# Shaping a minibinder to the β-sheet of a 7-cyano-7-deazaguanine reductase

An arginine, its positive charge at the end of a long, flexible stalk, marked the site among small and nonpolar neighbors on a β-sheet. The target was NADPH-dependent 7-cyano-7-deazaguanine reductase from Actinomycetes, or possibly one domain of it. Every structure and effect on binding described here was computed, and is best read as a plausible estimate rather than a measurement.

Target sequence: MDAGGLETFPAPAGIGVVRFRTAELTAFCPVTAQPDLYAMDFGYLPDDRCLESKSFKLYLHSFRDRGIFCETLAVTLLQDLVAVLRPRAATVRLEQQVRGGLVLHAQADHEGGVR

Starting binder sequence: SEEEAQEELRRKIEAIEKWFRKVIRRYDKTYKEGASRETRREFAELVKAFNAIDARYGPSDDDSDDVDFVIWLEFLPLRRRAKEIFEEAKREAA

Computed backbone of the complex, before any changes:
Amino acid sequence: MDAGGLETFPAPAGIGVVRFRTAELTAFCPVTAQPDLYAMDFGYLPDDRCLESKSFKLYLHSFRDRGIFCETLAVTLLQDLVAVLRPRAATVRLEQQVRGGLVLHAQADHEGGVR
Amino acid sequence: SEEEAQEELRRKIEAIEKWFRKVIRRYDKTYKEGASRETRREFAELVKAFNAIDARYGPSDDDSDDVDFVIWLEFLPLRRRAKEIFEEAKREAA
């Protein structure tokens, strides 16, 4: 459910940008209680930790029972991931799947120190 | 759509490139002569890093979003570093 389940492992020497993409992120609208479907694109430049992929999948899955706005979800994902990874940089992009002819994109960015 | 997200990312990259060029010009004209040797060294390394990253940015195509995403992520910590060095140069020139 929360960020406490996110696991990390030591970043291998020589690793560059690490990127996760999925079309299967689900939450629901806090106003209508209908499902919101997202494509998510998360990338980061590691400092000393990399994100363990199974824990990340379970963490993302936990949002299916949460009412949350797209913009809030993008910021929430970024904040949780930055807290466990402390990366040199990170970006979350969300695209909310079309419903009623409206497409919504949200992007949240984290600027770490140079090191 | 994916195309809209890609275009927005490219606009952000172009904005950060413009920002870097402006900072470099201002540093060279206004602050370089008053800056310490260490600050000048750090700024030179910054410019070298910027040029290396920027050289990879090119025309849009289907594979370019993956490259653009990497470029964006590399520019972010460099921009933070540039802000730090530029502020130090300003203090030294005061």
């Amino acid at each position: 459910m929360d960020a406490g389940g996110l696991e990390t492992f030591p970043a291998p020497a020589g690793i560059g940008v690490v990127r996760f993409r999925t079309a299967e992120l689900t939450a629901f609208c806090p106003v209508t209680a209908q499902p919101d479907l997202y494509a998510m694109d998360f990338g980061y430049l590691p400092d000393d930790r990399c994100l363990e992929s199974k824990s990340f999948k379970l963490y993302l899955h936990s949002f299916r029972d949460r009412g949350i706005f797209c913009e809030t979800l993008a910021v929430t994902l970024l904040q949780d991931l930055v807290a466990v990874l402390r990366p040199r940089a990170a970006t979350v992009r969300l695209e909310q799947q079309v419903r009623g002819g409206l497409v919504l994109h949200a992007q949240a960015d984290h600027e770490g120190g140079v090191r | 759509s994916e195309e809209e997200a890609q275009e927005e990312l490219r606009r952000k990259i172009e904005a950060i490139e413009k920002w870097f060029r402006k900072v470099i010009r201002r540093y060279d004209k206004t602050y370089k002569e008053g800056a310490s040797r260490e600050t000048r060294r750090e700024f030179a390394e910054l410019v070298k890093a910027f040029n290396a990253i920027d050289a990879r940015y090119g025309p849009s195509d289907d594979d370019s979003d993956d490259v653009d995403f990497v470029i964006w992520l590399e520019f972010l910590p460099l921009r933070r570093r540039a802000k730090e060095i530029f502020e130090e140069a300003k203090r030294e020139a005061a």

The 94-residue binder lay against the sheet mainly through helix 3, with some contact from helix 1. At each step, a script made replacements in the working design, the best binder so far, and the variant was compared with it. All replacements were in the binder.

## K to R at position 12, P to A at position 77

K12, in helix 1, formed a salt bridge with the target's D109, and P77, in helix 3, rested on the target's A89. When it came to this pair, predicted binding got better, and the variant became the working design.

R12 kept the bridge and added contact with the target's Q107, while A77 settled against its R88. Arginine's broad tip may have offered more surface, and alanine restored a backbone hydrogen-bond donor that proline lacks. Either could have helped.

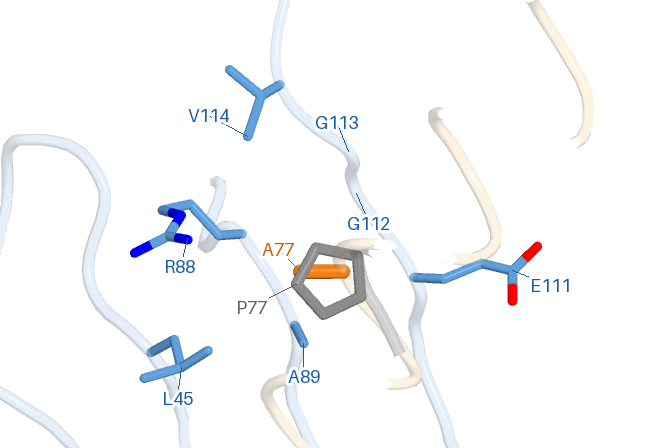
P to A at position 77 near the target's R88 and A89, with the old side chain gray, the new one orange and target residues blue. Here and below, any dashes link polar atoms that lie close in one sampled model; some don't hold up in repeat predictions, and the text doesn't count them.

## A to S at position 5, D to S at 66, F to L at 69, R to Q at 79

A5 made a backbone hydrogen bond to the target's R93. D66 and R79 paired with the target's R19 and E111, respectively, and F69 covered its R19, G43, T91 and R93. These replacements greatly weakened predicted binding and were discarded.

The variant could not be placed reliably on the target. Removing two charges and an aromatic ring at once was probably too costly.

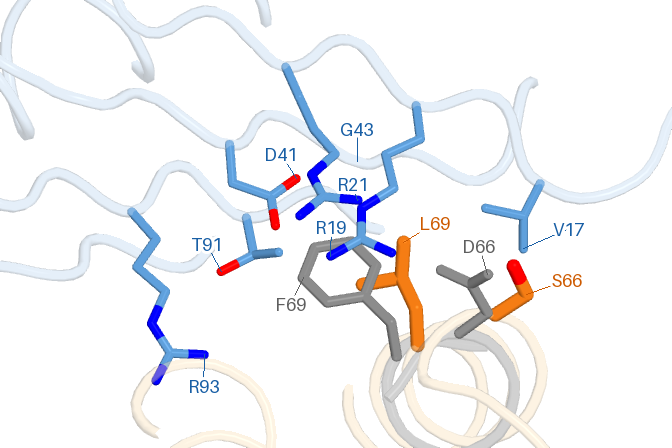
F to L at position 69 and D to S at 66, near the target's R19, G43 and R93.

## D to E at position 65, D to P at 66

Both aspartates, early in helix 3, paired with the target's R19; D65 also reached its R93 and lay near the like-charged D41. The pair appeared to impair modelled binding severely and was dropped.

Neither new residue held a lasting contact. Proline, which removes a charge and can distort a helix, was the likelier cause.

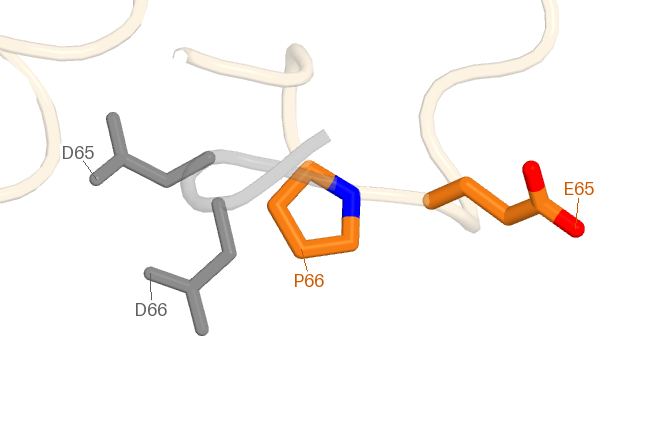
D to E at position 65 and D to P at 66, with the old binder laid onto the new pose.

## E to R at position 4, R to K at 12, L to G at 76, A to N at 77

E4 grazed the target's H105, and R12 engaged its Q107 and D109. L76 lay across the target's A89, D109 and E111, and A77 met its R88. Here, predicted binding got much worse, and the working design stood.

No dependable pose emerged. Glycine may have both emptied a packing site and loosened helix 3, although its effect was not isolated.

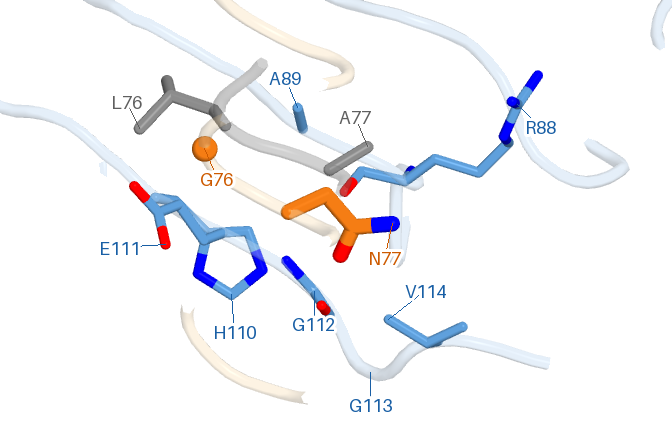
L to G at position 76 and A to N at 77, near the target's R88, A89 and E111.

## D to E at position 66, A to L at 77

D66 bridged to the target's R19, and A77 leaned on its R88. This step sharply weakened computed binding and was not kept.

Both contacts survived, but R12 lost its bridge to the target's D109, L76 left the target's A89, and E4 approached the target's like-charged E95. The longer side chains may have nudged the binder, though these shifts hardly explained so large a loss.

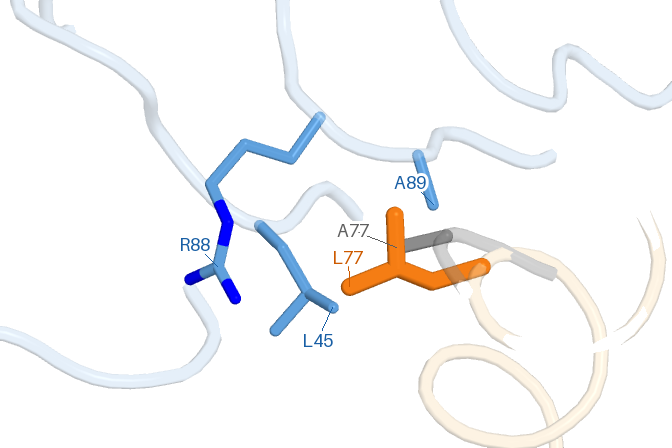
A to L at position 77, beside the target's L45, R88 and A89.

## F to L at position 69, E to F at 74, L to K at 76, A to Q at 77

F69, L76 and A77 formed much of helix 3's packing face, running from the target's R19 to its R88 and E111; E74 only brushed its L45. The set appeared to impair predicted binding heavily and was set aside.

The binder adopted another pose. F74 met the target's L45 and R88, K76 paired with its E111, and Q77 hydrogen-bonded to its backbone, but L69 touched only its T91. The new contacts presumably could not make up for the original fit.

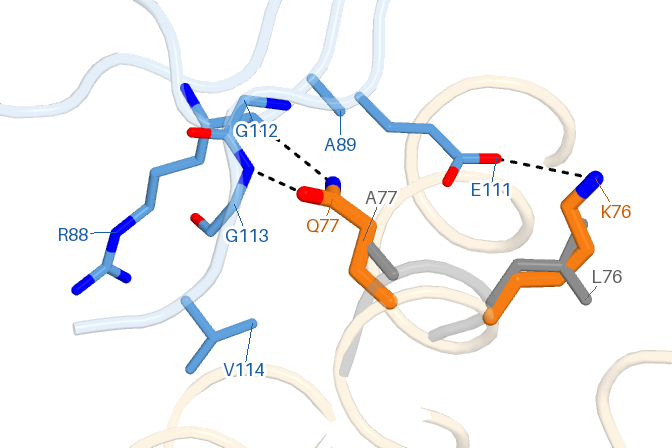
L to K at position 76 and A to Q at 77 near the target's R88 and E111, with the old binder laid onto the new pose.

## R to N at position 80, R to V at 81

R80, late in helix 3, lay along the target's E111, G112 and G113, while R81 skimmed its V114. With these replacements, predicted binding got worse, so neither was retained.

N80 hydrogen-bonded to the backbone of the target's G112 but no longer reached G113, and V81 made no stable contact. Lost reach, or lost positive charge near the target's E111, may have been responsible.

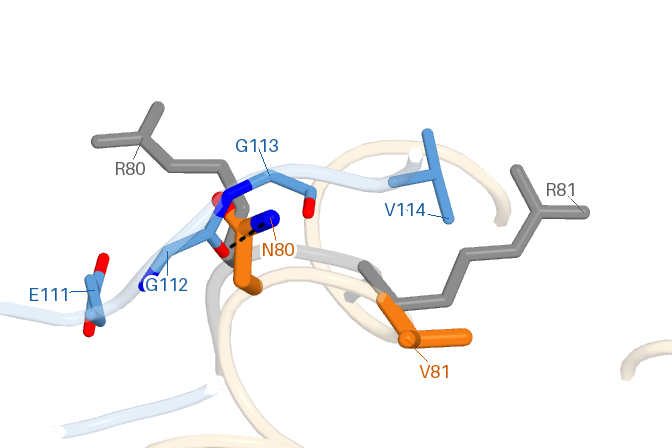
R to N at position 80 and R to V at 81, beside the target's E111 to V114.

## A to R at position 77, R to E at 80

A77 sat against the target's R88, and R80 against its E111 and the following glycines. The pair weakened modelled binding drastically and was discarded.

No reliable pose was found. Both replacements would have put like charges together, arginine by the target's R88 and glutamate by its E111, making repulsion a plausible cause.

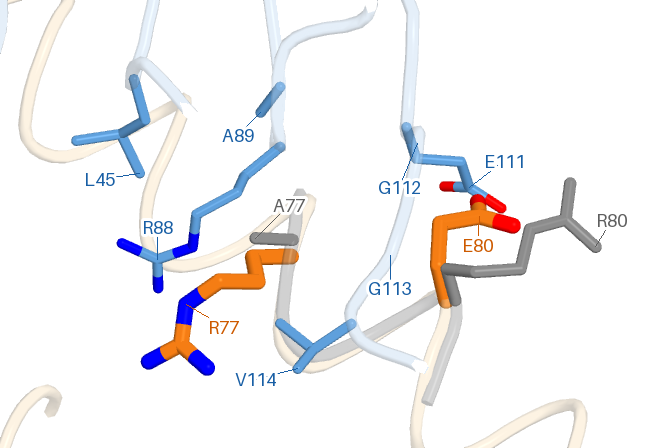
A to R at position 77 and R to E at 80 near the target's R88 and E111, with the variant laid onto the earlier pose.

## R to K at position 12, F to L at 69

R12 contacted the target's Q107 and D109, and F69 spanned its R19, G43, T91 and R93. These replacements appeared to impair predicted binding, leaving the working design unchanged.

K12 preserved both contacts, whereas L69 retained only the target's R19. This pointed to the ring: glycine has no side chain, and leucine was probably too small to fill the space above the target's G43.

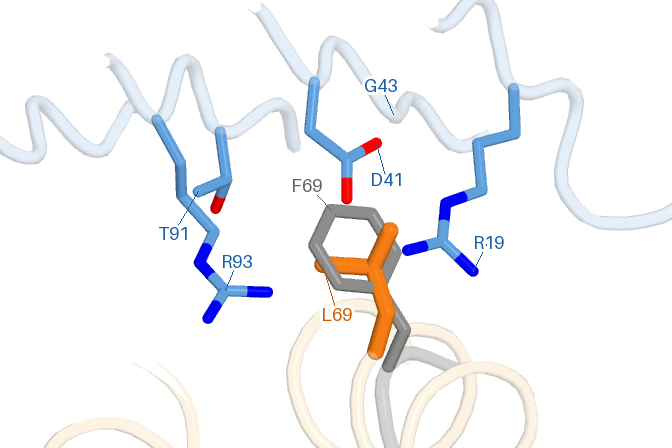
F to L at position 69, near the target's R19, G43, T91 and R93.

## L to K at position 76, A to W at 77

L76 covered the target's A89, D109 and E111, beside A77 on its R88. For this pair, computed binding got far worse, and the variant was dropped.

Its placement was uncertain. Lysine may have brought a charge into a nonpolar contact, or tryptophan may have been too bulky.

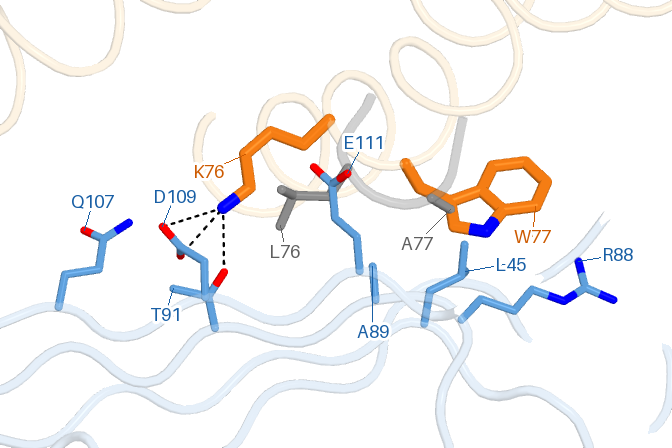
L to K at position 76 and A to W at 77, near the target's R88, A89 and D109.

## L to A at position 9, A to Q at 77

L9, in helix 1, had only glancing contact with the target's R93, and A77 rested on its R88. Together, the replacements had essentially no effect on predicted binding and were not adopted.

A9 stayed marginal. Q77 touched the target's L45 and hydrogen-bonded to its R88, but R12's salt bridge and L76's contact with the target's A89 disappeared. Gains and losses may have cancelled; a larger residue could evidently fit at 77.

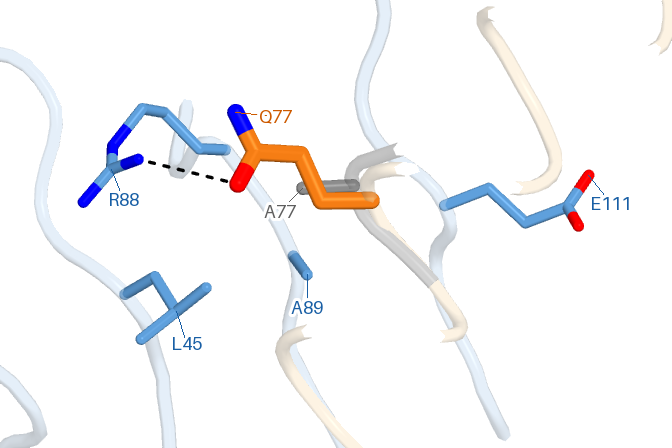
A to Q at position 77, beside the target's L45 and R88.

## A to E at position 49, G to K at 58, W to F at 72, R to I at 81

A49, in helix 2, and G58, in a loop, had no lasting target contact. W72 hydrogen-bonded to the target's T91 and lay on its D109, while R81 skimmed its V114. The set appeared to improve modelled binding and became the working design.

F72 packed against the target's T91 and D109 without the hydrogen bond, and I81 against its V114 and R115. F69 gained the target's V17, and L73 its T91. The smaller ring may have let helix 3 seat more snugly, although no replacement was isolated and E49 and K58, still off the interface, could have acted through the fold.

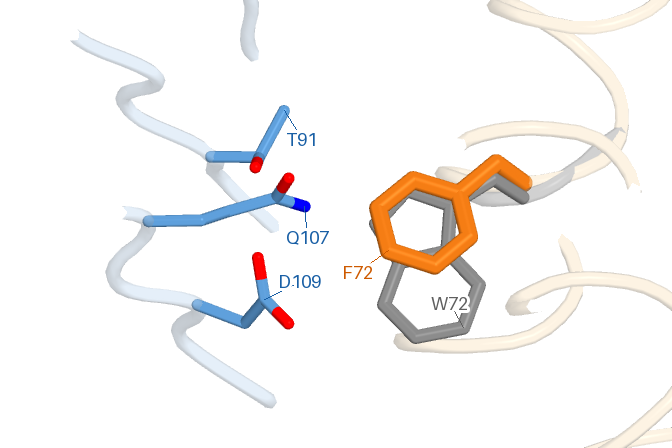
W to F at position 72, near the target's T91, Q107 and D109.

## D to E at position 65, R to K at 80

D65 paired with the target's R19, and R80 ran along its E111 to G113. When it came to these conservative replacements, predicted binding got better, and both were carried forward.

E65 kept the bridge despite approaching the target's acidic D41, and K80 kept all three contacts. The contacts left the gain unexplained, but the tolerance of E65 strengthened the case against proline in the earlier pairing.

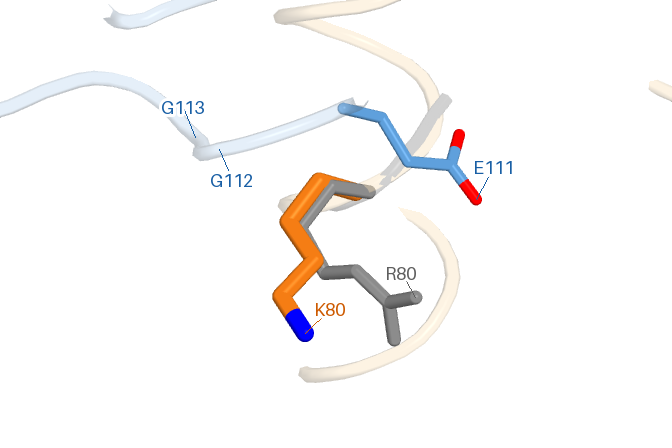
R to K at position 80, beside the target's E111, G112 and G113.

## A to Q at position 5, L to A at 46

A5 just reached the target's R93, and L46, in helix 2, had no stable target contact. The pair weakened predicted binding and was not kept.

Q5 leaned on the target's R93 and hydrogen-bonded to its E95, so the added contacts did not explain the loss. Shortening L46 might have disturbed the binder's own packing.

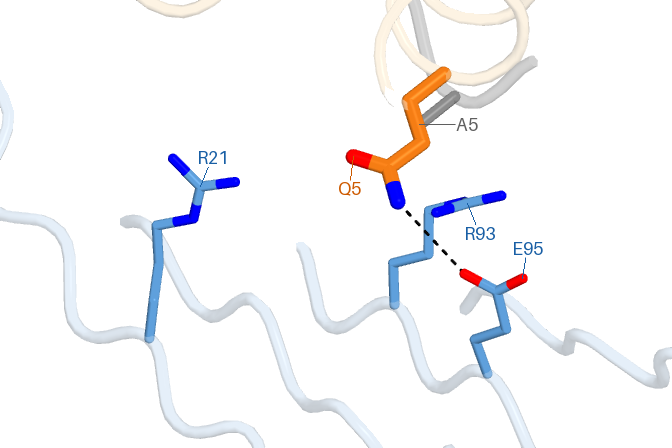
A to Q at position 5, near the target's R21, R93 and E95.

## S to K at position 1, R to Q at 12, E to Q at 65, F to D at 69

S1 brushed the target's E95, R12 and E65 bridged to its D109 and R19, respectively, and F69 covered its V17, R19, G43 and T91. This step appeared to impair computed binding profoundly and was discarded.

K1 and Q65 held no contact, and Q12 only hydrogen-bonded to the target's Q107. D69 paired with the target's R19 and R93, but these bridges probably could not replace both the ring's packing and the two bridges lost.

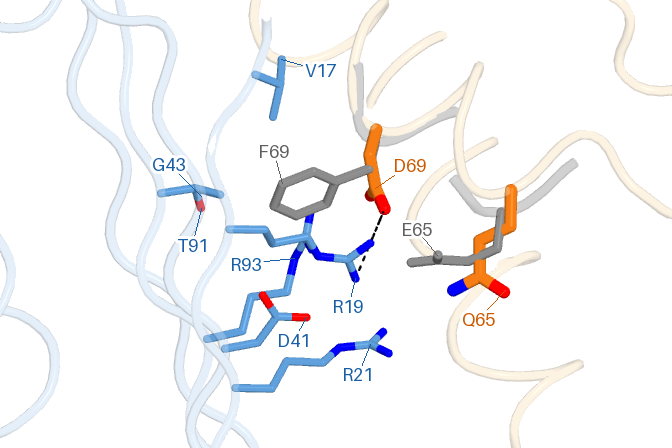
F to D at position 69 and E to Q at 65, near the target's R19, G43 and R93.

## S to Y at position 1, V to Y at 70, L to E at 76, R to Y at 79

S1 grazed the target's E95, V70 met its V17, L76 covered its A89 and D109, and R79 paired with its E111. With this set, predicted binding got much worse, and the working design remained.

No credible pose resulted. Glutamate near the target's acids, crowding at position 70 and the missing salt bridge were all possible causes.

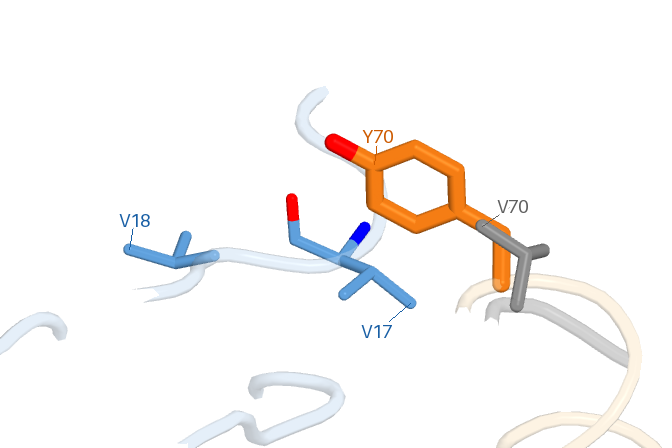
V to Y at position 70 near the target's V17 and V18, with the variant laid onto the earlier pose.

## K to R at position 18, K to G at 32

Neither lysine, both in helix 1, held a target contact. Their replacement had no appreciable effect on modelled binding and was not adopted.

The new residues also stayed off the interface, which presumably explained the indifference, although L73 picked up the target's L45.

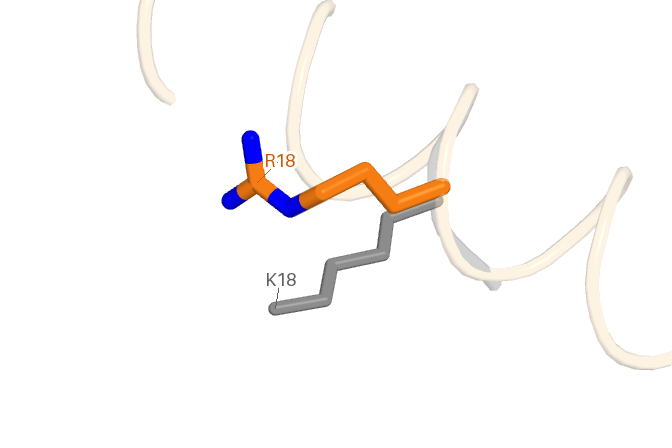
K to R at position 18, with no target residue close enough to draw.

## A to Q at position 5, D to P at 61

A5 lightly touched the target's R93, while D61, in the loop before helix 3, had no steady partner on the target. The pair appeared to impair predicted binding and was dropped.

Q5 again hydrogen-bonded to the target's E95, and P61 made no lasting contact. Two losses with different companions cast suspicion on glutamine, though proline may have strained the loop.

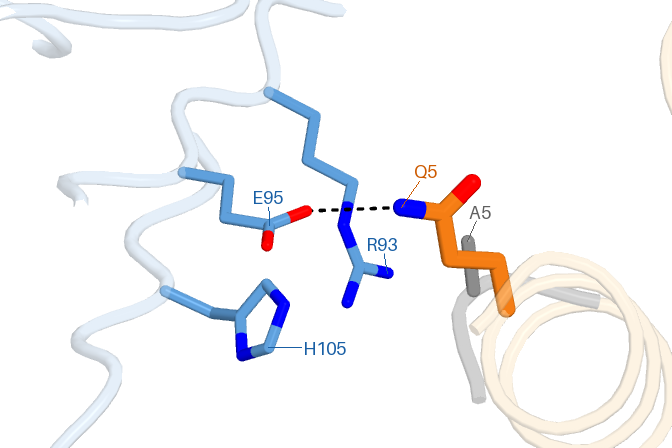
A to Q at position 5, near the target's R93, E95 and H105.

## K to R at position 29, E to D at 42

The binder's K29, in helix 1, and E42, in helix 2, both lacked stable target contacts. Here, predicted binding stayed about where it was, and neither replacement was retained.

Both preserved charge and remained off the interface, so little change was to be expected.

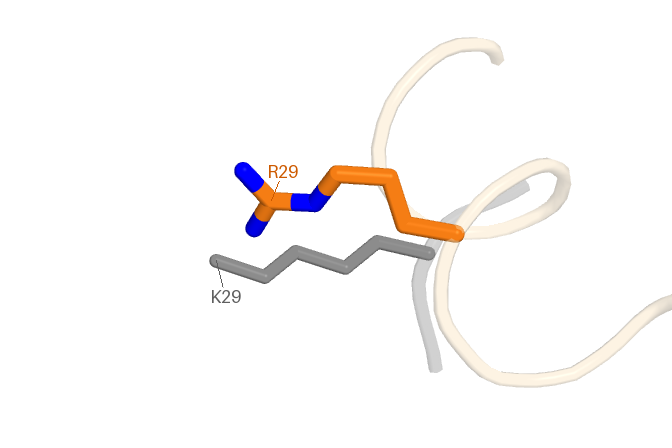
K to R at position 29, with no target residue close enough to draw.

## The resulting design

The best design carried R12, E49, K58, E65, F72, A77, K80 and I81. It was predicted to bind far better than the starting binder, with a confidently modelled interface.

Final binder sequence: SEEEAQEELRRRIEAIEKWFRKVIRRYDKTYKEGASRETRREFAELVKEFNAIDARYKPSDDDSEDVDFVIFLEFLALRKIAKEIFEEAKREAA

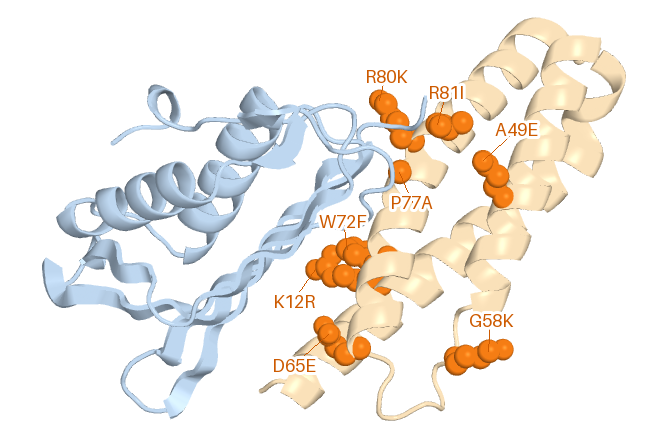
The final complex, with the target pale blue, the binder pale orange and side chains differing from the start shown as orange spheres.

## What the predictions favored against this target

The predictions favored a helix with a nonpolar face laid across the sheet. The binder needed a broad ring at 69, over the target's V17, R19, G43 and T91, and did well with phenylalanine at 72, over T91 and D109. Aliphatic V70, L73 and L76 completed this face, with L73, never replaced, covering the target's G43, Y44 and A89 to T91. Alanine suited position 77, where glutamine also seemed tolerable, and I81 finally rested on the target's G113.

Complementary charges bordered this core: an acid at 65 for the target's R19, a base at 12 for its D109, and long basic side chains at 79, 80 and 83 around its E111.

Although replacements were never tested singly, the predictions argued against shrinking the ring at 69, putting glycine or a charge at 76, introducing proline at 66 or glutamine at 5, and placing like charges beside the target's R88 or E111. An added hydrogen bond or salt bridge did not rescue predicted binding in variants that gave up the central packing.